Student: The target is the phage head closure protein from Intestinibacter bartlettii: MRIDEIELVKKAYKSDKIGNQIEVLEKTTVFCEVKSISRTEFYQAAQSGMKPGAAFIIYLFEYDNQDTVIYNDVEYKVIKTYKINENDIELTCERVIG

The starting minibinder is: SRRKKIKIIVESLMRLLKKGGKMSLEDMKRFLERLIRRYGDEEMRKLYEKFLEEIKKIENKKDLFEKVKKFAQELIKILEKQQ

In silico complex, binder last:
Amino acid sequence: MRIDEIELVKKAYKSDKIGNQIEVLEKTTVFCEVKSISRTEFYQAAQSGMKPGAAFIIYLFEYDNQDTVIYNDVEYKVIKTYKINENDIELTCERVIG
Amino acid sequence: SRRKKIKIIVESLMRLLKKGGKMSLEDMKRFLERLIRRYGDEEMRKLYEKFLEEIKKIENKKDLFEKVKKFAQELIKILEKQQ
Repeated sequence: MRIDEIELVKKAYKSDKIGNQIEVLEKTTVFCEVKSISRTEFYQAAQSGMKPGAAFIIYLFEYDNQDTVIYNDVEYKVIKTYKINENDIELTCERVIG
Repeated sequence: SRRKKIKIIVESLMRLLKKGGKMSLEDMKRFLERLIRRYGDEEMRKLYEKFLEEIKKIENKKDLFEKVKKFAQELIKILEKQQ
């Protein structure tokens, strides 16, 4: 059941008045189901050398190959996607440290 | 903000119109109800309630897409008049 929300973030580039490229972040709020988030990820992940992870299920039509997710003000990098069916896609993510 | 919520609704409707064609009719209706319930502001409650009542009666995807398109256009006009 999709009762949570995430922001999908995509980098876009625009030119300023003198031709320099400026990076702009395009954020899209979508419904999600949170499949997993490591509860002990900061402490135990640091000890094991593993990055903290999360998995989200969203509607397939909402996904446009974004590589970044923001959930509860925490930034994640999308490392794998899996199309579950014609309605659903799972995003497997790792937390971005610093 | 009320304007931010309306923009979220409009942008979600546009994505559904562009890329949602493989969803079942009932899944589309469920998404639309959830979207309006989550982001529908009280000031426009009658407008949103009318939309939700109208889509309940729709029996095929083509008619639903036409209704969604008209509703999105109506919301865009409201955004333009407020600014």

Tutor: All the structures and binding effects here are computer predictions, not measurements.

Student: Does L16E with D27E in the binder improve binding, or is it a liability?

Tutor: It's a predicted liability, so the starting design remains the parent, the best design so far. In it, L16 on helix 1 rests against target F61, and D27 on helix 2 hydrogen-bonds to target N87. The candidate has no reliable placement. A charge against an aromatic ring is a plausible cause, though the longer acid at 27 may contribute.

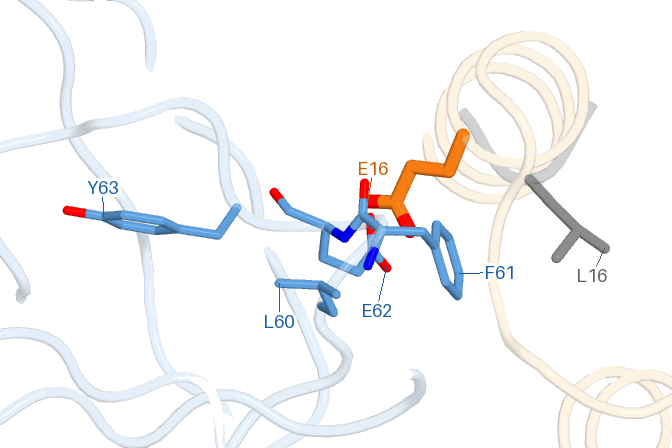
L16E laid onto the parent's pose near target F61 and E62, with the old side chain gray, the new one orange and target residues blue. Here and below, any dashes link polar atoms that lie close in one sampled model; only those that persist from model to model count as bonds in the text.

Student: Is L16F with Y39A likely to strengthen binding?

Tutor: No, it's probably neutral, and the parent stays. F16 still meets target F61, but alanine on helix 2 gives up Y39's hydrogen bond to target E5 and its packing on target F31. The binder shifts, loosening contacts at R15, M23 and R34 while its I8 reaches target E5, T29 and F31. Gains and losses may cancel.

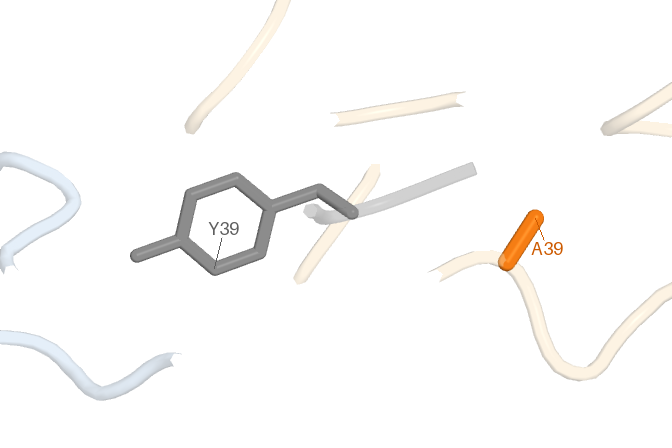
Y39A, with the old binder laid onto the new pose.

Student: If you tried K19W and M23Y, what would you anticipate for binding?

Tutor: A large predicted decline. The parent's K19, on helix 1, lies against target F61 and hydrogen-bonds to the backbone of target Y63, while its loop residue M23 covers target Y59 and F61. With both replaced, no dependable pose emerges. Bulky rings may fit poorly where flexible chains sat.

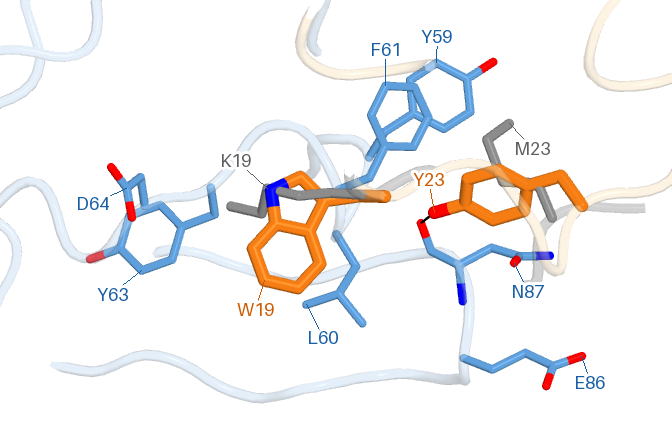
K19W and M23Y near target Y59, F61 and Y63.

Student: Does F31L strengthen the binder's hold on the target?

Tutor: No, predicted binding gets weaker. Binder F31, on helix 2, nestles among the target's F31, Y59 and F61. Leucine reaches the same rings, but the bond from binder K19 to target Y63 disappears. A smaller side chain without a flat face probably fills this aromatic patch less well.

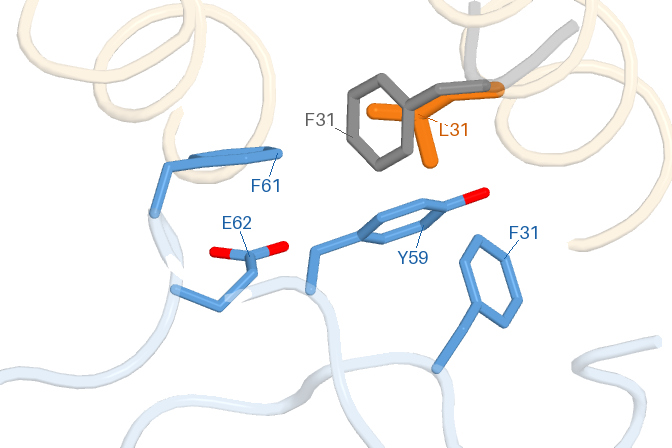
F31L among target F31, Y59 and F61.

Student: Do K4R and K19R improve binding, or are they a liability?

Tutor: They improve predicted binding, and this candidate becomes the parent. Position 4, early in helix 1, has no stable target contact with either residue. R19 still lies on target F61 and now hydrogen-bonds to that residue's backbone instead of Y63's. Arginine's broad, donor-rich tip may suit the spot, although neither change appears alone.

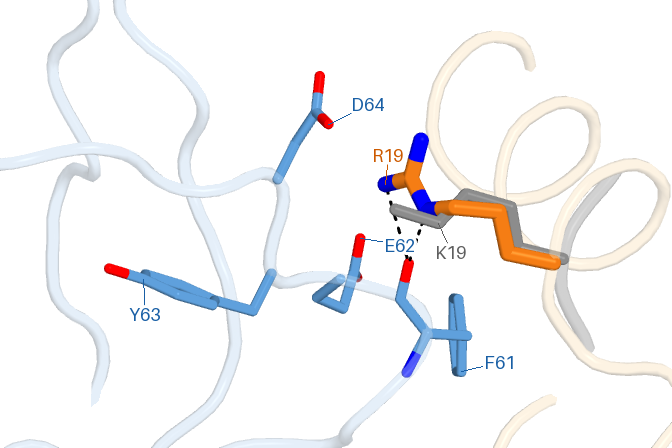
K19R beside target F61, E62 and Y63.

Student: Is S12E with L16V likely to strengthen binding?

Tutor: No, it probably weakens it greatly. The parent's S12, on helix 1, grazes target F61 and E62, and its L16 leans on F61. The candidate finds no convincing pose. Glutamate could repel target E62, and valine may be too short to cover the ring.

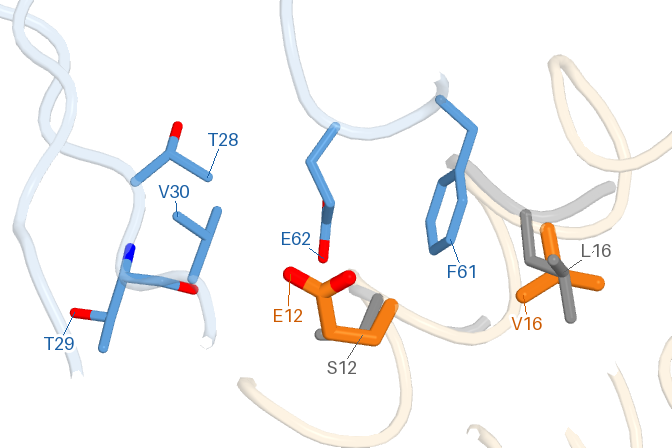
S12E and L16V laid onto the parent's pose near target F61 and E62.

Student: What would you anticipate from K22Y with D27N?

Tutor: A decline in predicted binding. The binder's loop residue K22 lies against target E86, whereas tyrosine meets target L60 instead. N27 only brushes target N87, without D27's hydrogen bond. Losing either the positive charge near an acid or that bond could account for it.

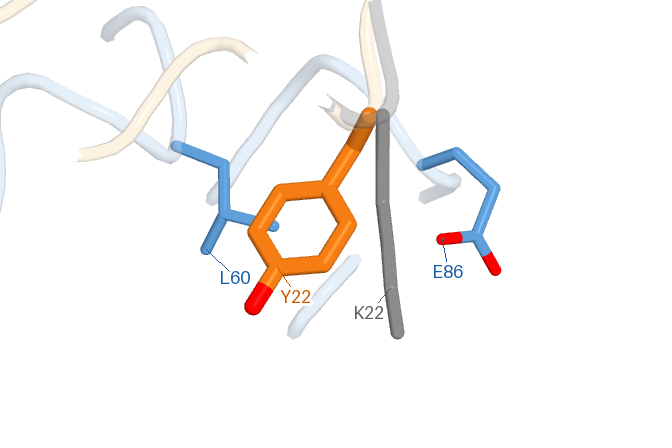
K22Y with target L60 and E86.

Student: Do G20D and M23Y strengthen binding?

Tutor: No, computed binding gets much weaker. In the parent's loop, G20 skims target F61, and M23 lies across target Y59, F61 and N87. The candidate has no trustworthy pose. Both candidates carrying M23Y fare this way, which casts suspicion on it, but replacing glycine could also strain the loop.

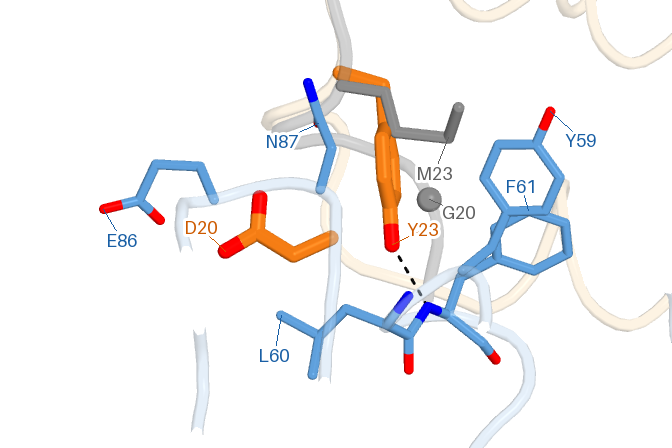
G20D and M23Y near target Y59, F61 and N87.

Student: Is R38H with Y39H an improvement or a liability?

Tutor: Neither; it's predicted to be neutral, so the parent stays. On helix 2, H38 keeps R38's packing on target F31 but loses its salt bridge to target E5. H39 keeps Y39's hydrogen bond to E5 but leaves the ring. Binder R15 gains a bond to the backbone of target T29, while binder K22 leaves target E86. This end of the helix seems fairly tolerant.

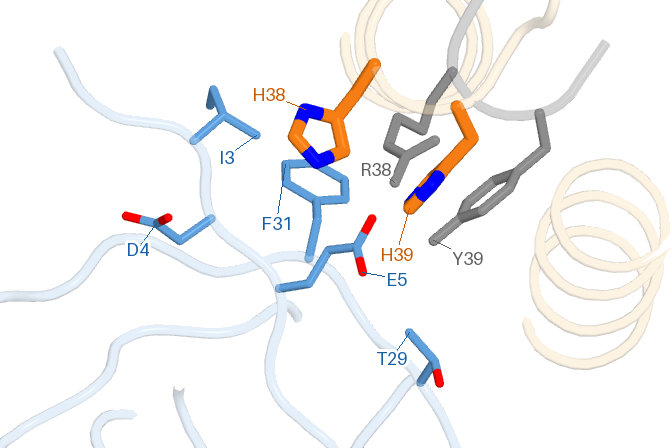
R38H and Y39H near target E5 and F31.

Student: Are F31W and R34N likely to strengthen binding?

Tutor: No, they probably weaken it. Tryptophan retains target Y59 and F61 but loses target F31. The parent's R34, also on helix 2, touches target I3 and F31 and hydrogen-bonds to the backbone of target R2; asparagine keeps only the F31 contact. Binder K22 also leaves target E86. An oversized ring, a shortened reach or both may be responsible.

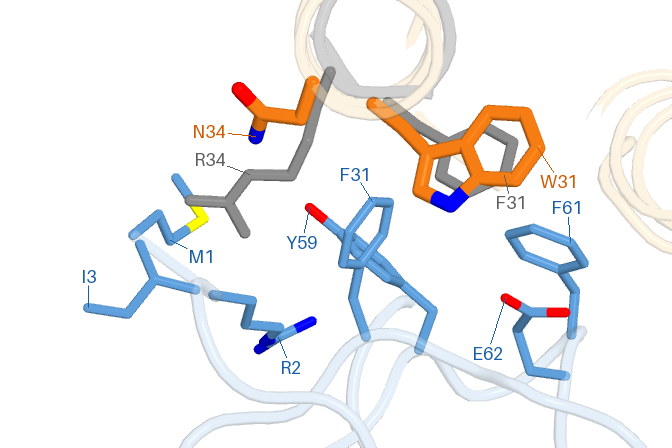
F31W and R34N near target R2, I3, F31, Y59 and F61.

Student: If you tried L16F with Q82E, what would you expect?

Tutor: An improvement in predicted binding, making this the new parent. F16 takes over leucine's contact with target F61, and binder S12 gains a hydrogen bond to target E62. Position 82, on helix 4, has no lasting target contact before or after. Ring-to-ring packing is an appealing explanation, but an indirect effect of E82 remains possible.

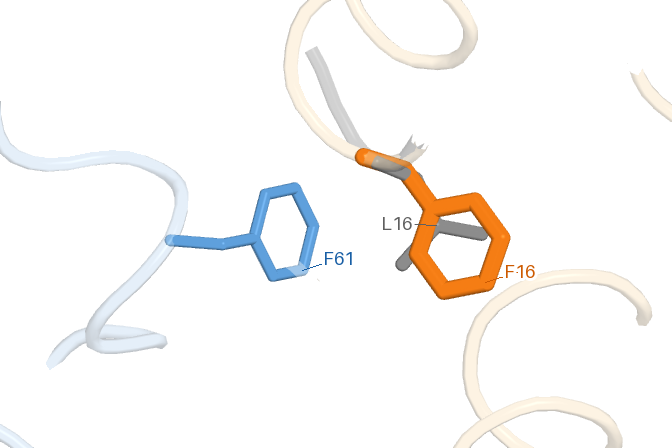
L16F beside target F61.

Student: Does R19M strengthen binding?

Tutor: No, predicted binding gets far weaker. Binder R19 both lies on target F61 and hydrogen-bonds to its backbone, and with methionine no credible pose remains. Methionine is long and flexible but cannot donate that bond, which suggests this position needs a polar, positively charged tip.

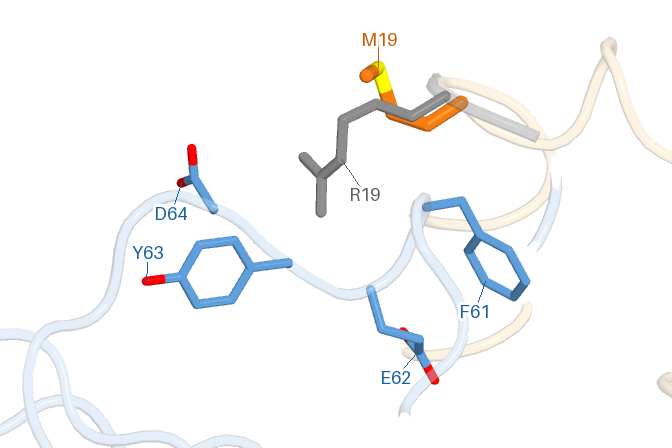
R19M near target F61, E62, Y63 and D64.

Student: Does D27Y help binding, or is it a liability?

Tutor: It's a liability in the predictions. D27 in this parent rests on target N87. Tyrosine keeps that contact, adds target Y59 and hydrogen-bonds to target D88, while binder R34 picks up target I3. The contacts don't explain the decline: touching more of the target need not mean a better design.

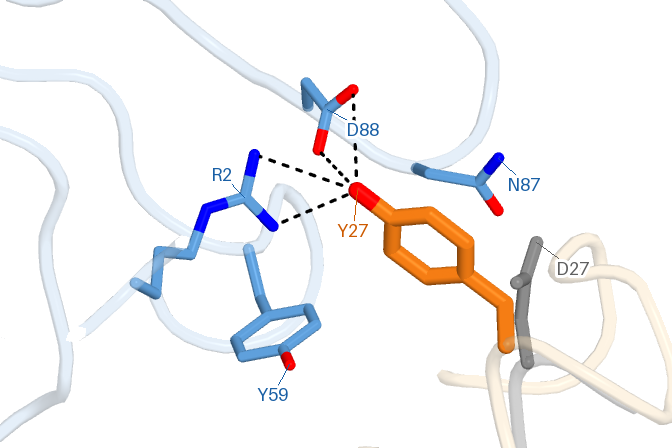
D27Y near target Y59, N87 and D88.

Student: Is R34Y likely to strengthen binding?

Tutor: No, it probably weakens it. Like arginine, tyrosine touches target F31 and hydrogen-bonds to the backbone of target R2, and it adds packing on target M1 and R2. Again the contacts offer no explanation, though arginine's charge may be useful against this acid-rich target.

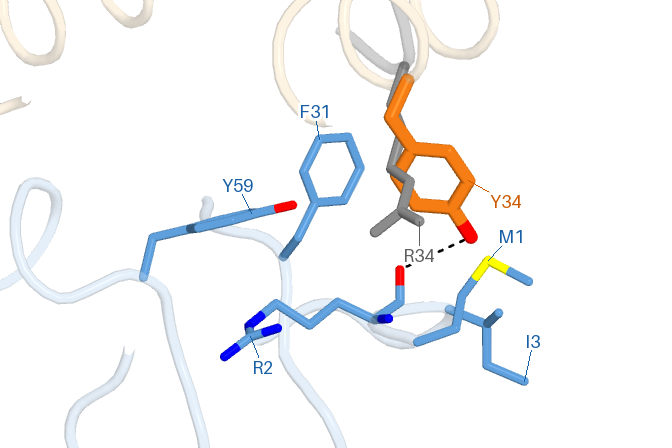
R34Y near target M1, R2 and F31.

Student: What outcome would you anticipate for R15M with F31Y?

Tutor: A steep predicted decline. Binder R15, on helix 1, touches target T28 and F61 and forms a salt bridge with target E62; methionine keeps only F61. Binder Y31 stays on target Y59 and F61 and hydrogen-bonds to E62. The binder's R19 gains bonds to target Y63 and D64, but its S12, K22 and M23 lose target E62, E86 and N87, respectively. The new bonds may be poor compensation for the salt bridge, though the added hydroxyl could itself be disruptive.

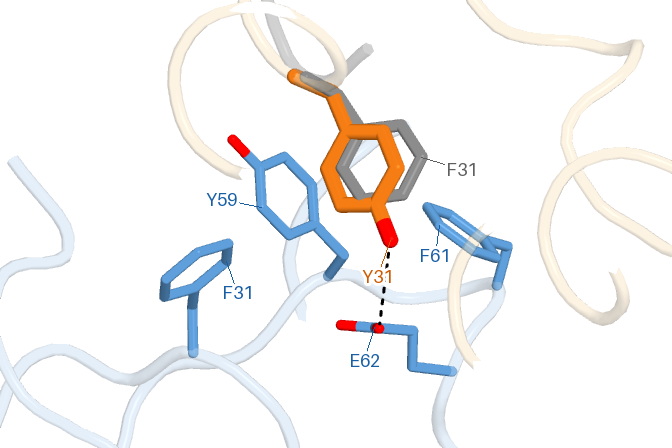
F31Y among target F31, Y59, F61 and E62.

Student: Do F16L and L35I strengthen binding?

Tutor: No, modelled binding gets much weaker. L16 still touches target F61, and I35 on helix 2 meets target F31 more fully than L35 does. However, binder S12 loses its bond to target E62, and binder Y39 leaves target F31. That fits a preference for phenylalanine at 16, but isoleucine's branching near the backbone could also disturb its helix.

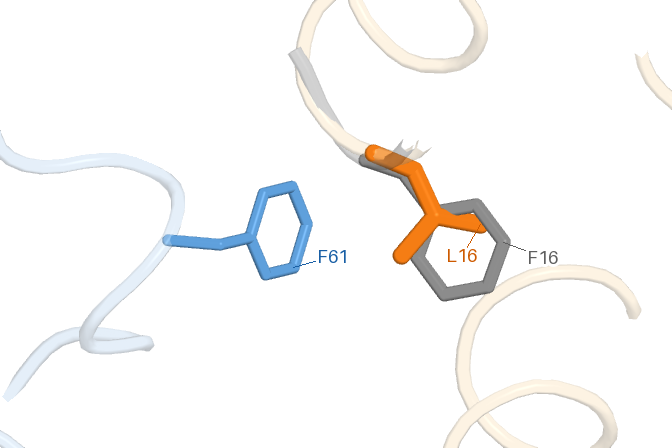
F16L beside target F61.

Student: Is I9A an improvement or a liability?

Tutor: It improves predicted binding and is carried forward as the parent. Neither residue at this helix 1 position makes steady contact with the target. Elsewhere, binder R4 gains a salt bridge to target E5, and binder I8 meets target T29. Binder R34 trades its bond to target R2 for one to target Y59, and binder R38 leaves target F31. Perhaps the smaller side chain lets the helix settle differently.

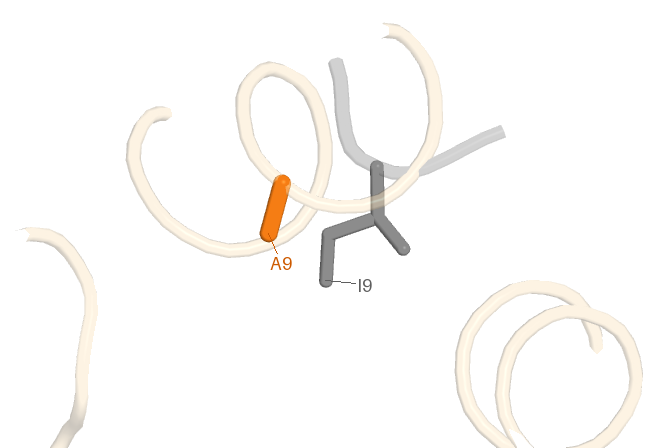
I9A, with no target residue close enough to be drawn.

Student: Is F31R likely to strengthen binding?

Tutor: No, it probably weakens it severely. The binder's phenylalanine sits among target F31, Y59 and F61, and with arginine the pose becomes uncertain. Burying a charge among these rings is presumably too costly.

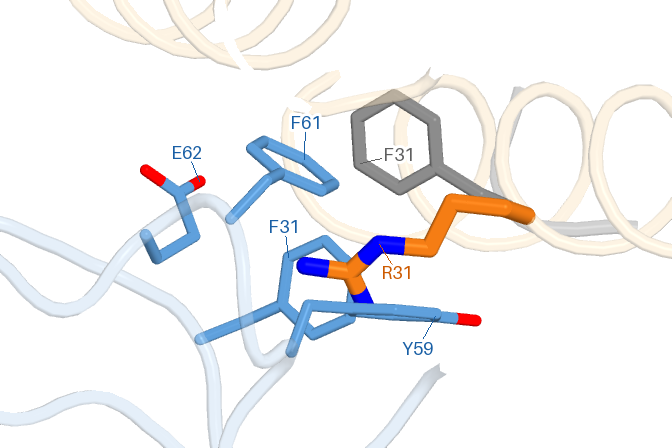
F31R laid onto the parent's pose among target F31, Y59 and F61.

Student: What would you expect from M28I with R34N?

Tutor: A large drop in predicted binding. The parent's M28, on helix 2, has no regular target contact, while its R34 touches target F31 and hydrogen-bonds to target Y59. The candidate lacks a reliable pose. Asparagine may be too short to make that bond, or isoleucine may upset the binder's own packing.

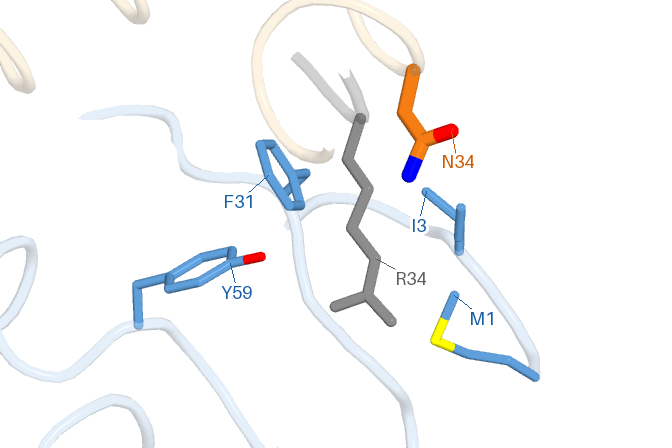
R34N laid onto the parent's pose near target F31 and Y59.

Student: Which design is best overall, and what does this target want?

Tutor: The best carries K4R, I9A, L16F, K19R and Q82E. Its modelled interface is confident, and it is predicted to bind far better than the start.

Its sequence is: SRRRKIKIAVESLMRFLKRGGKMSLEDMKRFLERLIRRYGDEEMRKLYEKFLEEIKKIENKKDLFEKVKKFAQELIKILEKEQ

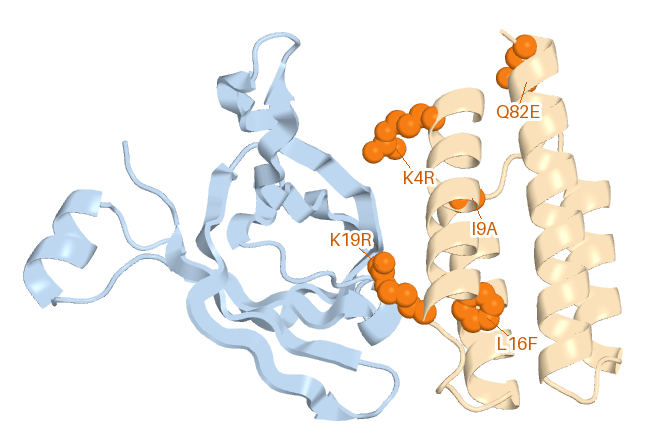
The final complex, with the target pale blue, the binder pale orange and side chains that differ from the start as orange spheres.

Tutor: The predictions favor hydrophobic cover for the target's aromatic patch of F31, Y59 and F61. On the binder, that means phenylalanine at 31, probably phenylalanine at 16, and flexible methionine at 23, with L35 alongside.

Around that patch, they favor long hydrogen-bond donors on the binder: R19 for the target backbone at F61 and E62, R15 for target E62, and R34 for target Y59. Small polar residues complete the rim, with binder S12 bonding to target E62 and binder D27 to target N87. The binder's R4, R38 and Y39 engage target E5, though 38 and 39 appear more flexible in what they accept. Away from the contacts, alanine is preferred to isoleucine at binder position 9.

The predictions argue against a charge or a smaller side chain at binder 31, losing the polar tip at 19, and tyrosine at 27 or 34. With less certainty, because these changes come in pairs, they also disfavor acids at 12 or 16, tyrosine at 23 and a short side chain at 34.